# Designing a nanobody against a Streptomyces nucleic acid-binding protein

The target is a nucleic acid-binding protein from Streptomyces: MATYDFPQDLRDAQLALHQTRAAYEEYARTLPWSAEPLPGWEAEKQLHSGFRSSKPDSPGYTEEQHAEVARFRAELLELSSTVTTHPFWKQVERGQVVDARMRLKHQHEASEAV

The starting nanobody, numbered sequentially along its chain: QVQLVETGGGLVQPGGSLRLSCTASGYSMRYYSMNWVRQAPGKGLEWLSGISPSGRATYYVDSVKGRFTISRDNAKNTLYLQMNSLQPDDTAVYFCARIHGGESGLSGGYWGQGTQVTVSS

The predicted pose of the binder on its target:
């Protein structure tokens, strides 16, 4: 199994990206199912497609919720860019880059502290 | 151990200015959004301002827009809050915080000990 000596700044950026993504996923669970107000529907058997699950009316996001989503998305974009454009990737053999990126993504699973 | 230490608080007359600093240790601040939060006497926590990891995006609650400026120096692992046109209602303990979600994320995360700002005649 190949091993890579990731620079500490790259490891730190990946950890921050992971933590920020987890925080966004937790926040997103509190949001309405749609960002804009939309009417819901009752569960019903569709004539041609079988079954349609019910949805409640969505009030859409509040102004604060739109702002928080925008903040999360901007932060995730900055961190993702830092990781994906890191100079380290230019030093990895082309045939190994996909494997190296996967190894970086998963390294927190073995050493994550809460 | 993550630590955040605020400095720069003090007593100032209405209309005055102060610059708060917050130095982080135990982690590289440059990968995290950072925030200023305050607590006035007898009141709850109030999120004031946030700044993205790169410093490119800044956010403010309406009551401080145009008066307060958040900034960061990632090479120094330091966060700043320039406070101008201070009013008595700005009297509070000011905290820097590594929290997620800005206003919604006030619980959890890492906080400093706070620095007292008092605006009084």
């Amino acid at each position: 199994m190949a091993t890579y000596d990731f620079p500490q700044d790259l490891r730190d950026a990946q950890l921050a990206l992971h933590q920020t993504r987890a925080a966004y996923e937790e926040y997103a669970r509190t949001l309405p199912w749609s960002a804009e107000p939309l009417p819901g529907w009752e569960a019903e058997k569709q004539l041609h497609s079988g079954f349609r699950s019910s949805k409640p009316d969505s009030p859409g996001y509040t102004e604060e919720q739109h702002a928080e989503v925008a903040r999360f998305r901007a932060e995730l974009l900055e961190l993702s860019s830092t990781v994906t454009t890191h100079p380290f990737w230019k030093q990895v053999e082309r045939g190994q880059v996909v494997d190296a990126r996967m190894r970086l993504k998963h390294q927190h699973e073995a050493s994550e502290a809460v | 151990q993550v630590q955040l230490v605020e400095t720069g608080g003090g007593l100032v007359q209405p209309g005055g200015s102060l610059r708060l600093s917050c130095t982080a240790s135990g982690y590289s601040m440059r990968y995290y959004s950072m925030n200023w939060v305050r607590q006035a006497p007898g009141k709850g926590l109030e999120w004031l301002s946030g700044i993205s990891p790169s410093g490119r995006a800044t956010y403010y609650v309406d009551s401080v827009k145009g008066r307060f400026t958040i900034s960061r120096d990632n090479a120094k692992n330091t966060l700043y809050l320039q406070m101008n046109s201070l009013q008595p209602d700005d009297t509070a303990v000011y905290f820097c915080a590594r929290i997620h979600g800005g206003e919604s994320g006030l619980s959890g995360g890492y906080w400093g000990q706070g620095t007292q700002v008092t605006v009084s005649s």

All structures and binding outcomes here are computed predictions, not measurements.

## The CDR2 and CDR3 loops

The first trial changes R to S at position 56, in the binder's CDR2, where the arginine only grazes target E78. Would this variant be a stronger or a weaker candidate for binding?

Much weaker, the prediction says, so R56 stays. The serine variant cannot be placed on the target with confidence. One light contact does not explain so large a loss, though the arginine's positive charge may suit this acidic surface.

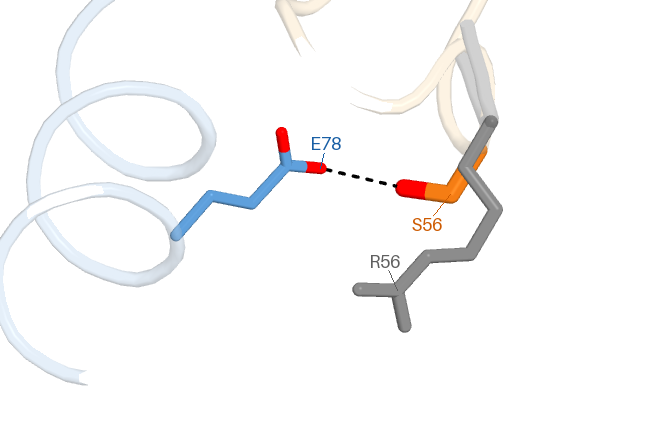
R to S at position 56 beside target E78, with the old side chain in gray, the new one in orange and the target in blue. Only one of the repeated predictions is pictured each time, with dashes for its possible hydrogen bonds; the discussion ignores those that don't recur across predictions.

In CDR3, binder G101 lightly touches target E68, R71 and F72. With G to S at position 101, would the nanobody bind better or worse than the best design so far?

It is predicted to bind far worse, and the glycine is retained. No reliable bound arrangement emerges. Perhaps the loop passes too close to the target helix to fit even a small side chain.

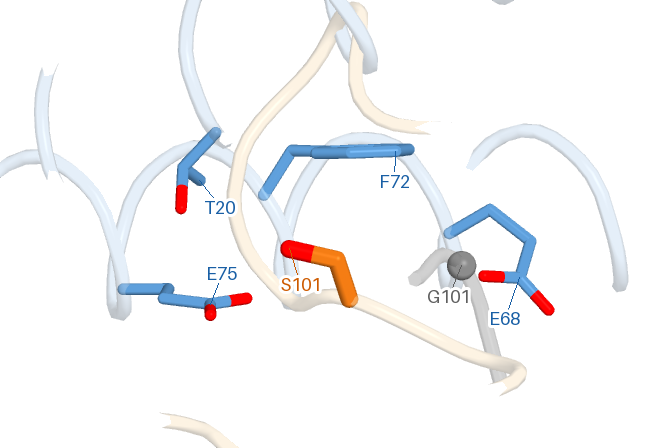
G to S at position 101, overlaid on the earlier pose, with target T20, E68, F72 and E75.

This trial pairs S to K at position 52 with G to Y at position 101. Binder S52 hydrogen-bonds to target E78, while binder G101 skims target E68, R71 and F72. Would you keep the pair or drop it?

Drop it, since predicted binding suffers badly and the complex becomes uncertain. Lysine could in principle pair with glutamate, but both mutations add bulk where there may be little room. Their separate effects are unknown.

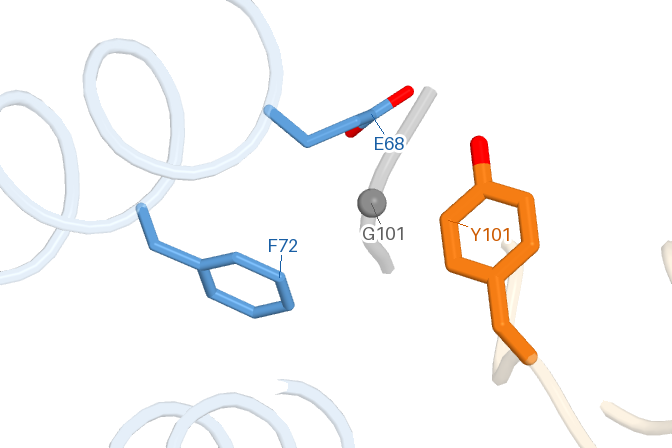
G to Y at position 101, overlaid on the earlier pose, with target E68 and F72.

Binder G102, in CDR3, makes a hydrogen bond from its backbone to target E68. What consequence does G to D at position 102 have for binding?

Computed binding becomes much weaker, and the mutation is discarded. The variant has no dependable pose. Aspartate may be repelled by target E68, or the loop may need a backbone shape that glycine adopts most easily.

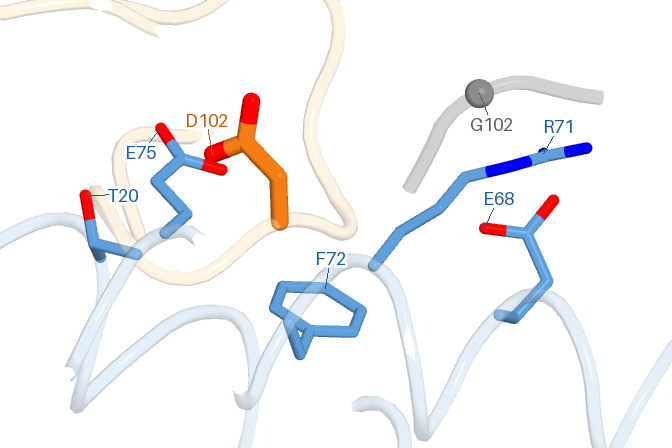
G to D at position 102, overlaid on the earlier pose, with target T20, E68, R71, F72 and E75.

G to Y at position 102 replaces the same glycine, whose backbone bonds to target E68, with an uncharged aromatic residue. Is this a stronger or a weaker candidate?

Weaker, according to the prediction, so G102 remains. The loss is smaller than with aspartate, but the pose is again uncertain. Because a neutral residue also hurts, charge is unlikely to be the whole story, and glycine's flexibility may matter.

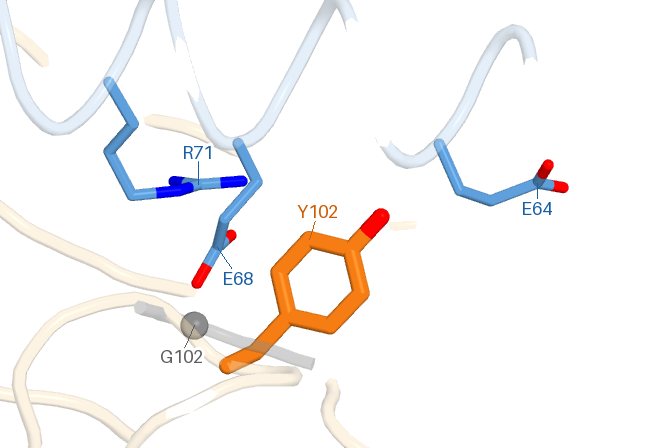
G to Y at position 102, with target E64, E68 and R71.

## Around target E75

Binder P53, in CDR2, rests against target E75. With P to Y at position 53, would the variant bind the target better or worse than the best design so far?

Predicted binding is better, and Y53 is carried forward. The tyrosine lies against target E78 and L79 and hydrogen-bonds to target T82 and the backbone of E78. Elsewhere, binder N35 gains a hydrogen bond to target R71, and binder H100 gains one to target T20 and packs against Q19.

In exchange, binder Y31 loses its bond to the backbone of target D9, and binder S52 and the S54 backbone lose theirs to target E78. In this sequence context, a ring that covers a leucine and carries a hydroxyl for polar partners seems worth the cost.

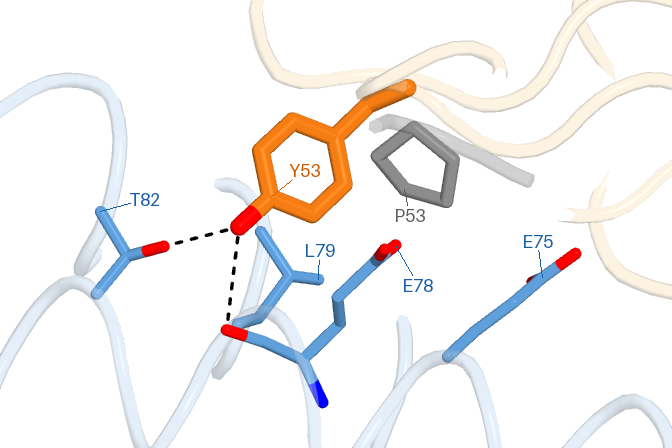
P to Y at position 53, with target E75, E78, L79 and T82.

In CDR1, binder S33 hydrogen-bonds to target E75. Would you keep or drop S to H at position 33?

Drop it, as modelled binding falls sharply. No convincing complex is found. Histidine can also donate a hydrogen bond, but its ring is probably too large to stand in for serine's short hydroxyl.

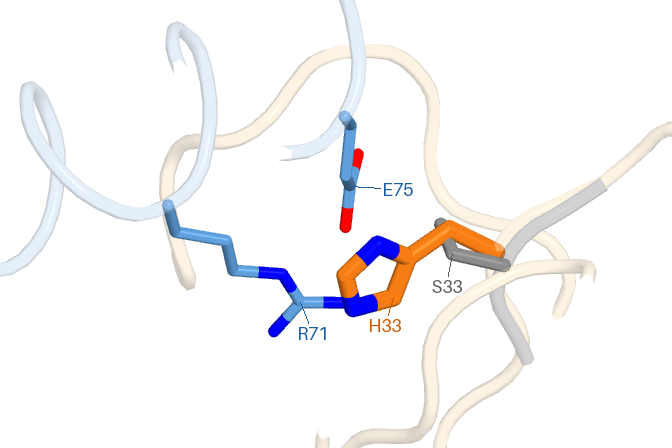
S to H at position 33, overlaid on the earlier pose, with target R71 and E75.

## CDR3 and the flank of CDR2

Binder H100 sits against target Q19, T20 and A23 and hydrogen-bonds to T20. What does H to Y at position 100 do to binding?

Predicted binding is about unchanged, so the best design so far keeps H100. The tyrosine covers the same residues, reaches target F72 and hydrogen-bonds to target Q19 instead of T20. This patch appears to accept either polar aromatic ring.

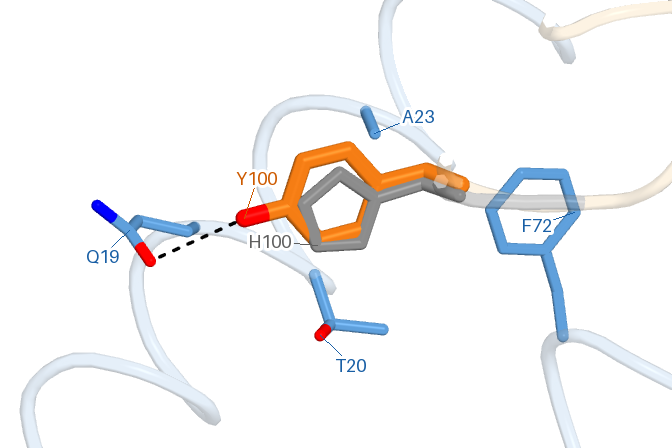
H to Y at position 100, with target Q19, T20, A23 and F72.

This trial combines A to N at position 57 with E to P at position 103. Binder A57, in CDR2, has no consistent target contact, and binder E103, in CDR3, lies near another negative charge, target E64. Is the variant a stronger or a weaker candidate?

Stronger, by the prediction, and both mutations are carried forward. Binder N57 brushes target A74 and E78, and binder P103 brushes target E68 and R71. Binder Y32 gains packing against target Q19, while hydrogen bonds disappear from binder N35 and the G101 backbone to target R71, and from binder H100 to target T20.

With such light new contacts, relief of charge repulsion is a plausible cause, and proline may also steady the loop. Neither mutation is tested alone, so the credit belongs to the pair.

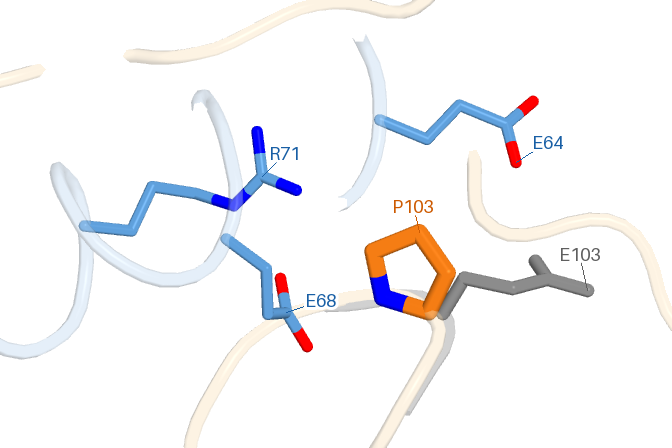
E to P at position 103, with target E64, E68 and R71.

Now beside a proline, binder G102 still bonds through its backbone to target E68. With G to N at position 102, would binding be better or worse than in the best design so far?

Far worse, as computed, and the mutation is left out. The variant's placement is unreliable. Asparagine resembles aspartate without the charge, which again points toward the loss of glycine itself.

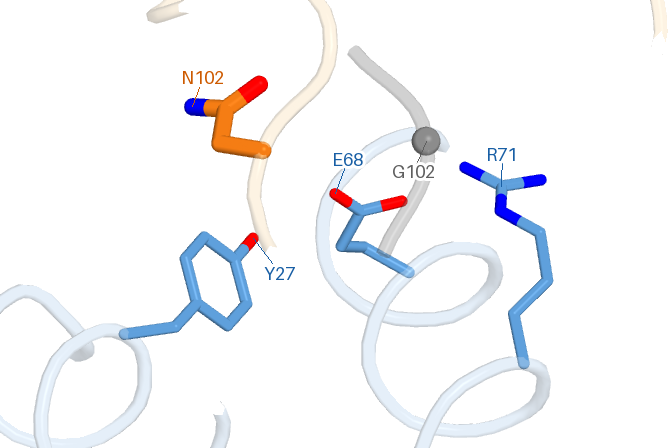
G to N at position 102, overlaid on the earlier pose, with target Y27, E68 and R71.

G to L at position 102 puts a hydrophobic side chain at that same backbone contact with target E68. Would you keep it or drop it?

Drop it, because binding is expected to suffer greatly. Leucine preserves the backbone hydrogen bond, but binder Y32 and H100 no longer pack against target Q19, nor binder S104 against target Y27. A side chain here may distort the loop and shift how the nanobody sits.

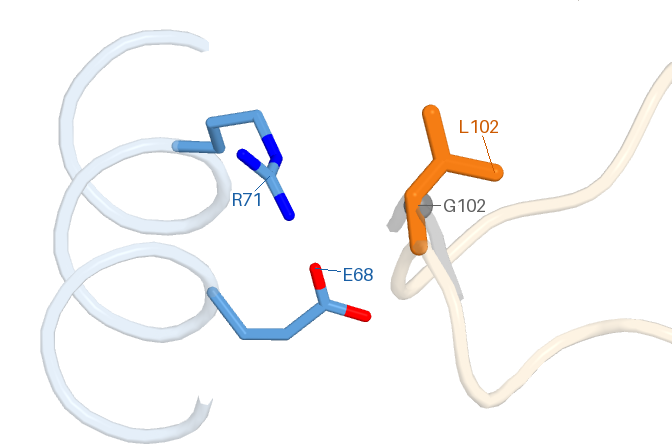
G to L at position 102, with target E68 and R71.

Binder Y59, in CDR2, leans on target R71, and binder G101 just reaches target E68 and F72. What happens to binding with Y to K at position 59 and G to Y at position 101 together?

Predicted binding becomes much weaker, and neither mutation is kept. There is no trustworthy pose to inspect. Lysine would bring a positive charge toward target R71, and tyrosine may crowd CDR3, but the trial cannot separate these effects.

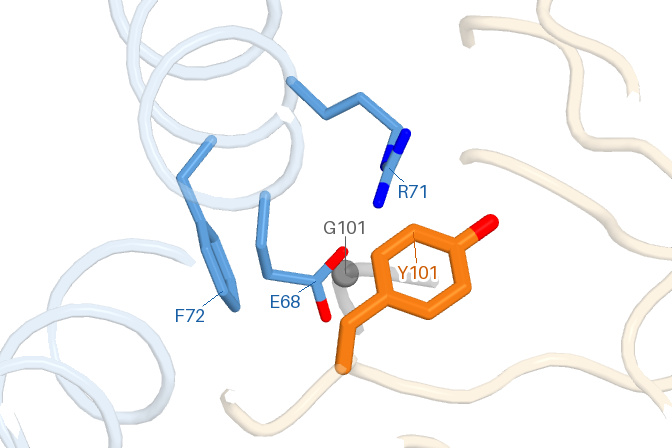
G to Y at position 101, overlaid on the earlier pose, with target E68, R71 and F72.

## Around target L79

In CDR1, binder Y31 spreads over target D9, D12, A13 and L79. Does Y to V at position 31 give a stronger or a weaker candidate?

A far weaker one in the prediction, so Y31 stays. The variant finds no well-defined position on the target. Valine is probably too short to span the two helical stretches that the ring touches.

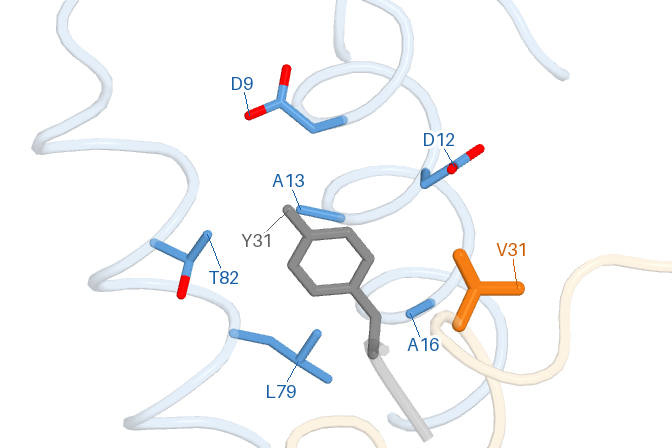
Y to V at position 31, with target D9, D12, A13, A16, L79 and T82.

Y to P at position 53 restores the starting residue. The binder's tyrosine covers target E78 and L79 and hydrogen-bonds to target T82 and the E78 backbone. Would the variant bind better or worse than the best design so far?

It is predicted to bind better, and P53 is carried forward. The proline nestles against target E75 and L79. Hydrogen bonds return from binder Y31 to the target D9 backbone and from the binder S54 backbone to target E78, and binder P103 settles against target E64. Binder Y31 and Y32 lose their packing with target L79 and Q19, respectively.

Tyrosine is favored alongside binder A57 and E103, but proline alongside N57 and P103. The preference at position 53 thus seems to depend on the other residues, so an earlier gain can be worth retesting.

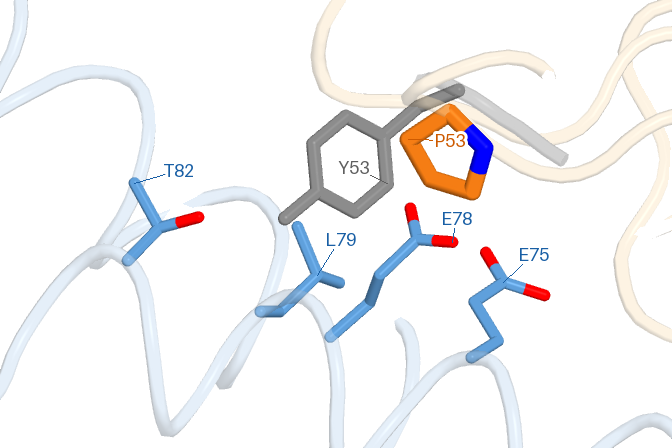
Y to P at position 53, with target E75, E78, L79 and T82.

## Around target E68 and R71

This trial joins G to S at position 101 with P to I at position 103. Binder G101 grazes target E68 and F72, and binder P103 rests on target E64. Would you keep these mutations or drop them?

Drop them, as computed binding suffers heavily. Binder S101 packs against target R71 and the binder I103 backbone bonds to target E68. However, binder S104 loses its backbone and side-chain bonds to that glutamate, and binder H100 loses its packing with target Q19. Serine at position 101 is damaging alone in the starting design, so isoleucine need not be the cause.

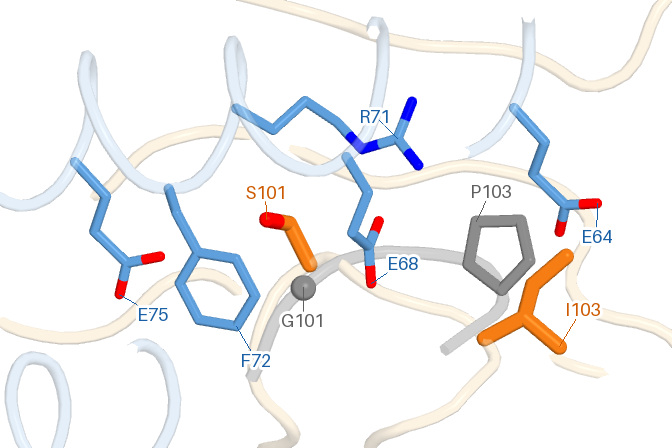
P to I at position 103 and G to S at position 101, with target E64, E68, R71, F72 and E75.

Binder Y59 lies against target R71, and the backbone of binder G102 bonds to target E68. What consequence do Y to V at position 59 and G to P at position 102 have together?

Modelled binding becomes far weaker, and both are discarded. The valine makes no lasting contact. The proline presses against target Y27 and E68 but has no backbone NH to donate a hydrogen bond. Binder Y31 gains packing with target A16 and L79, while binder S52 loses its bond to target E78 and binder H100 its packing with target Q19 and T20. Either mutation could be responsible.

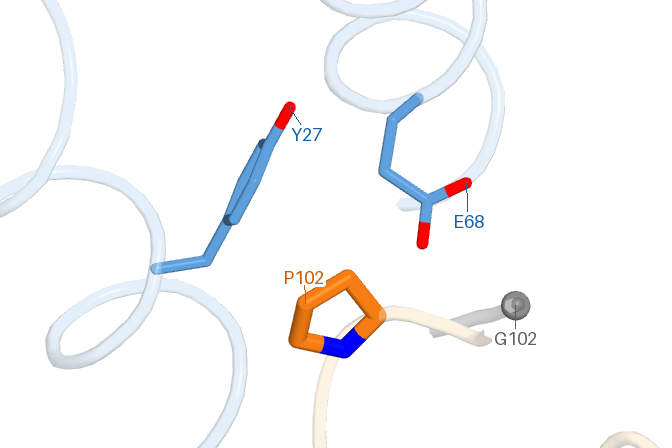
G to P at position 102, with the old binder overlaid on the new pose beside target Y27 and E68.

## What the target wants from a binder

The best design overall is: QVQLVETGGGLVQPGGSLRLSCTASGYSMRYYSMNWVRQAPGKGLEWLSGISPSGRNTYYVDSVKGRFTISRDNAKNTLYLQMNSLQPDDTAVYFCARIHGGPSGLSGGYWGQGTQVTVSS

It differs from the start by A to N at position 57 and E to P at position 103. It is predicted to bind far better, with a confidently modelled interface.

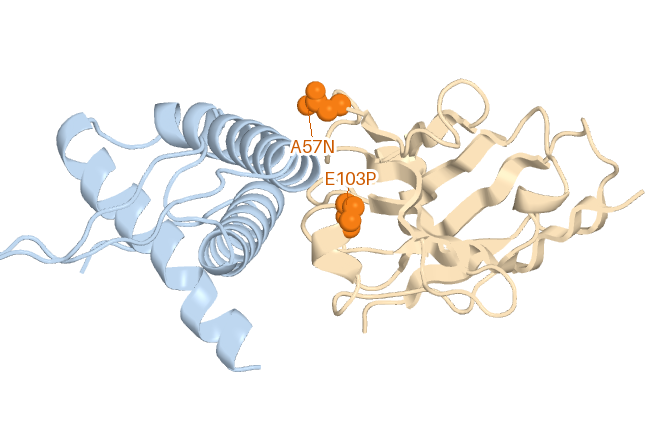
The whole final complex, with the target in pale blue, the binder in pale orange and the side chains that differ from the start as orange spheres.

On this acidic, helical surface, the predictions favor aromatic rings for packing. Binder Y31 covers target D9, D12 and A13, binder Y32 meets target A16 and Q19, and binder Y59 rests on target R71. Either histidine or tyrosine at position 100 suits the patch around target Q19, T20 and A23.

Small residues supply the hydrogen bonds to the glutamates: binder S33 to target E75, binder S52 and S54 to target E78, and binder G102 and S104 to target E68. The predictions also favor keeping binder R56 and combining N57 and P103 with proline at position 53. They argue against histidine at position 33, valine at position 31 and possibly a negative charge near target E64. Most consistently, they disfavor replacing the binder's glycines at positions 101 and 102.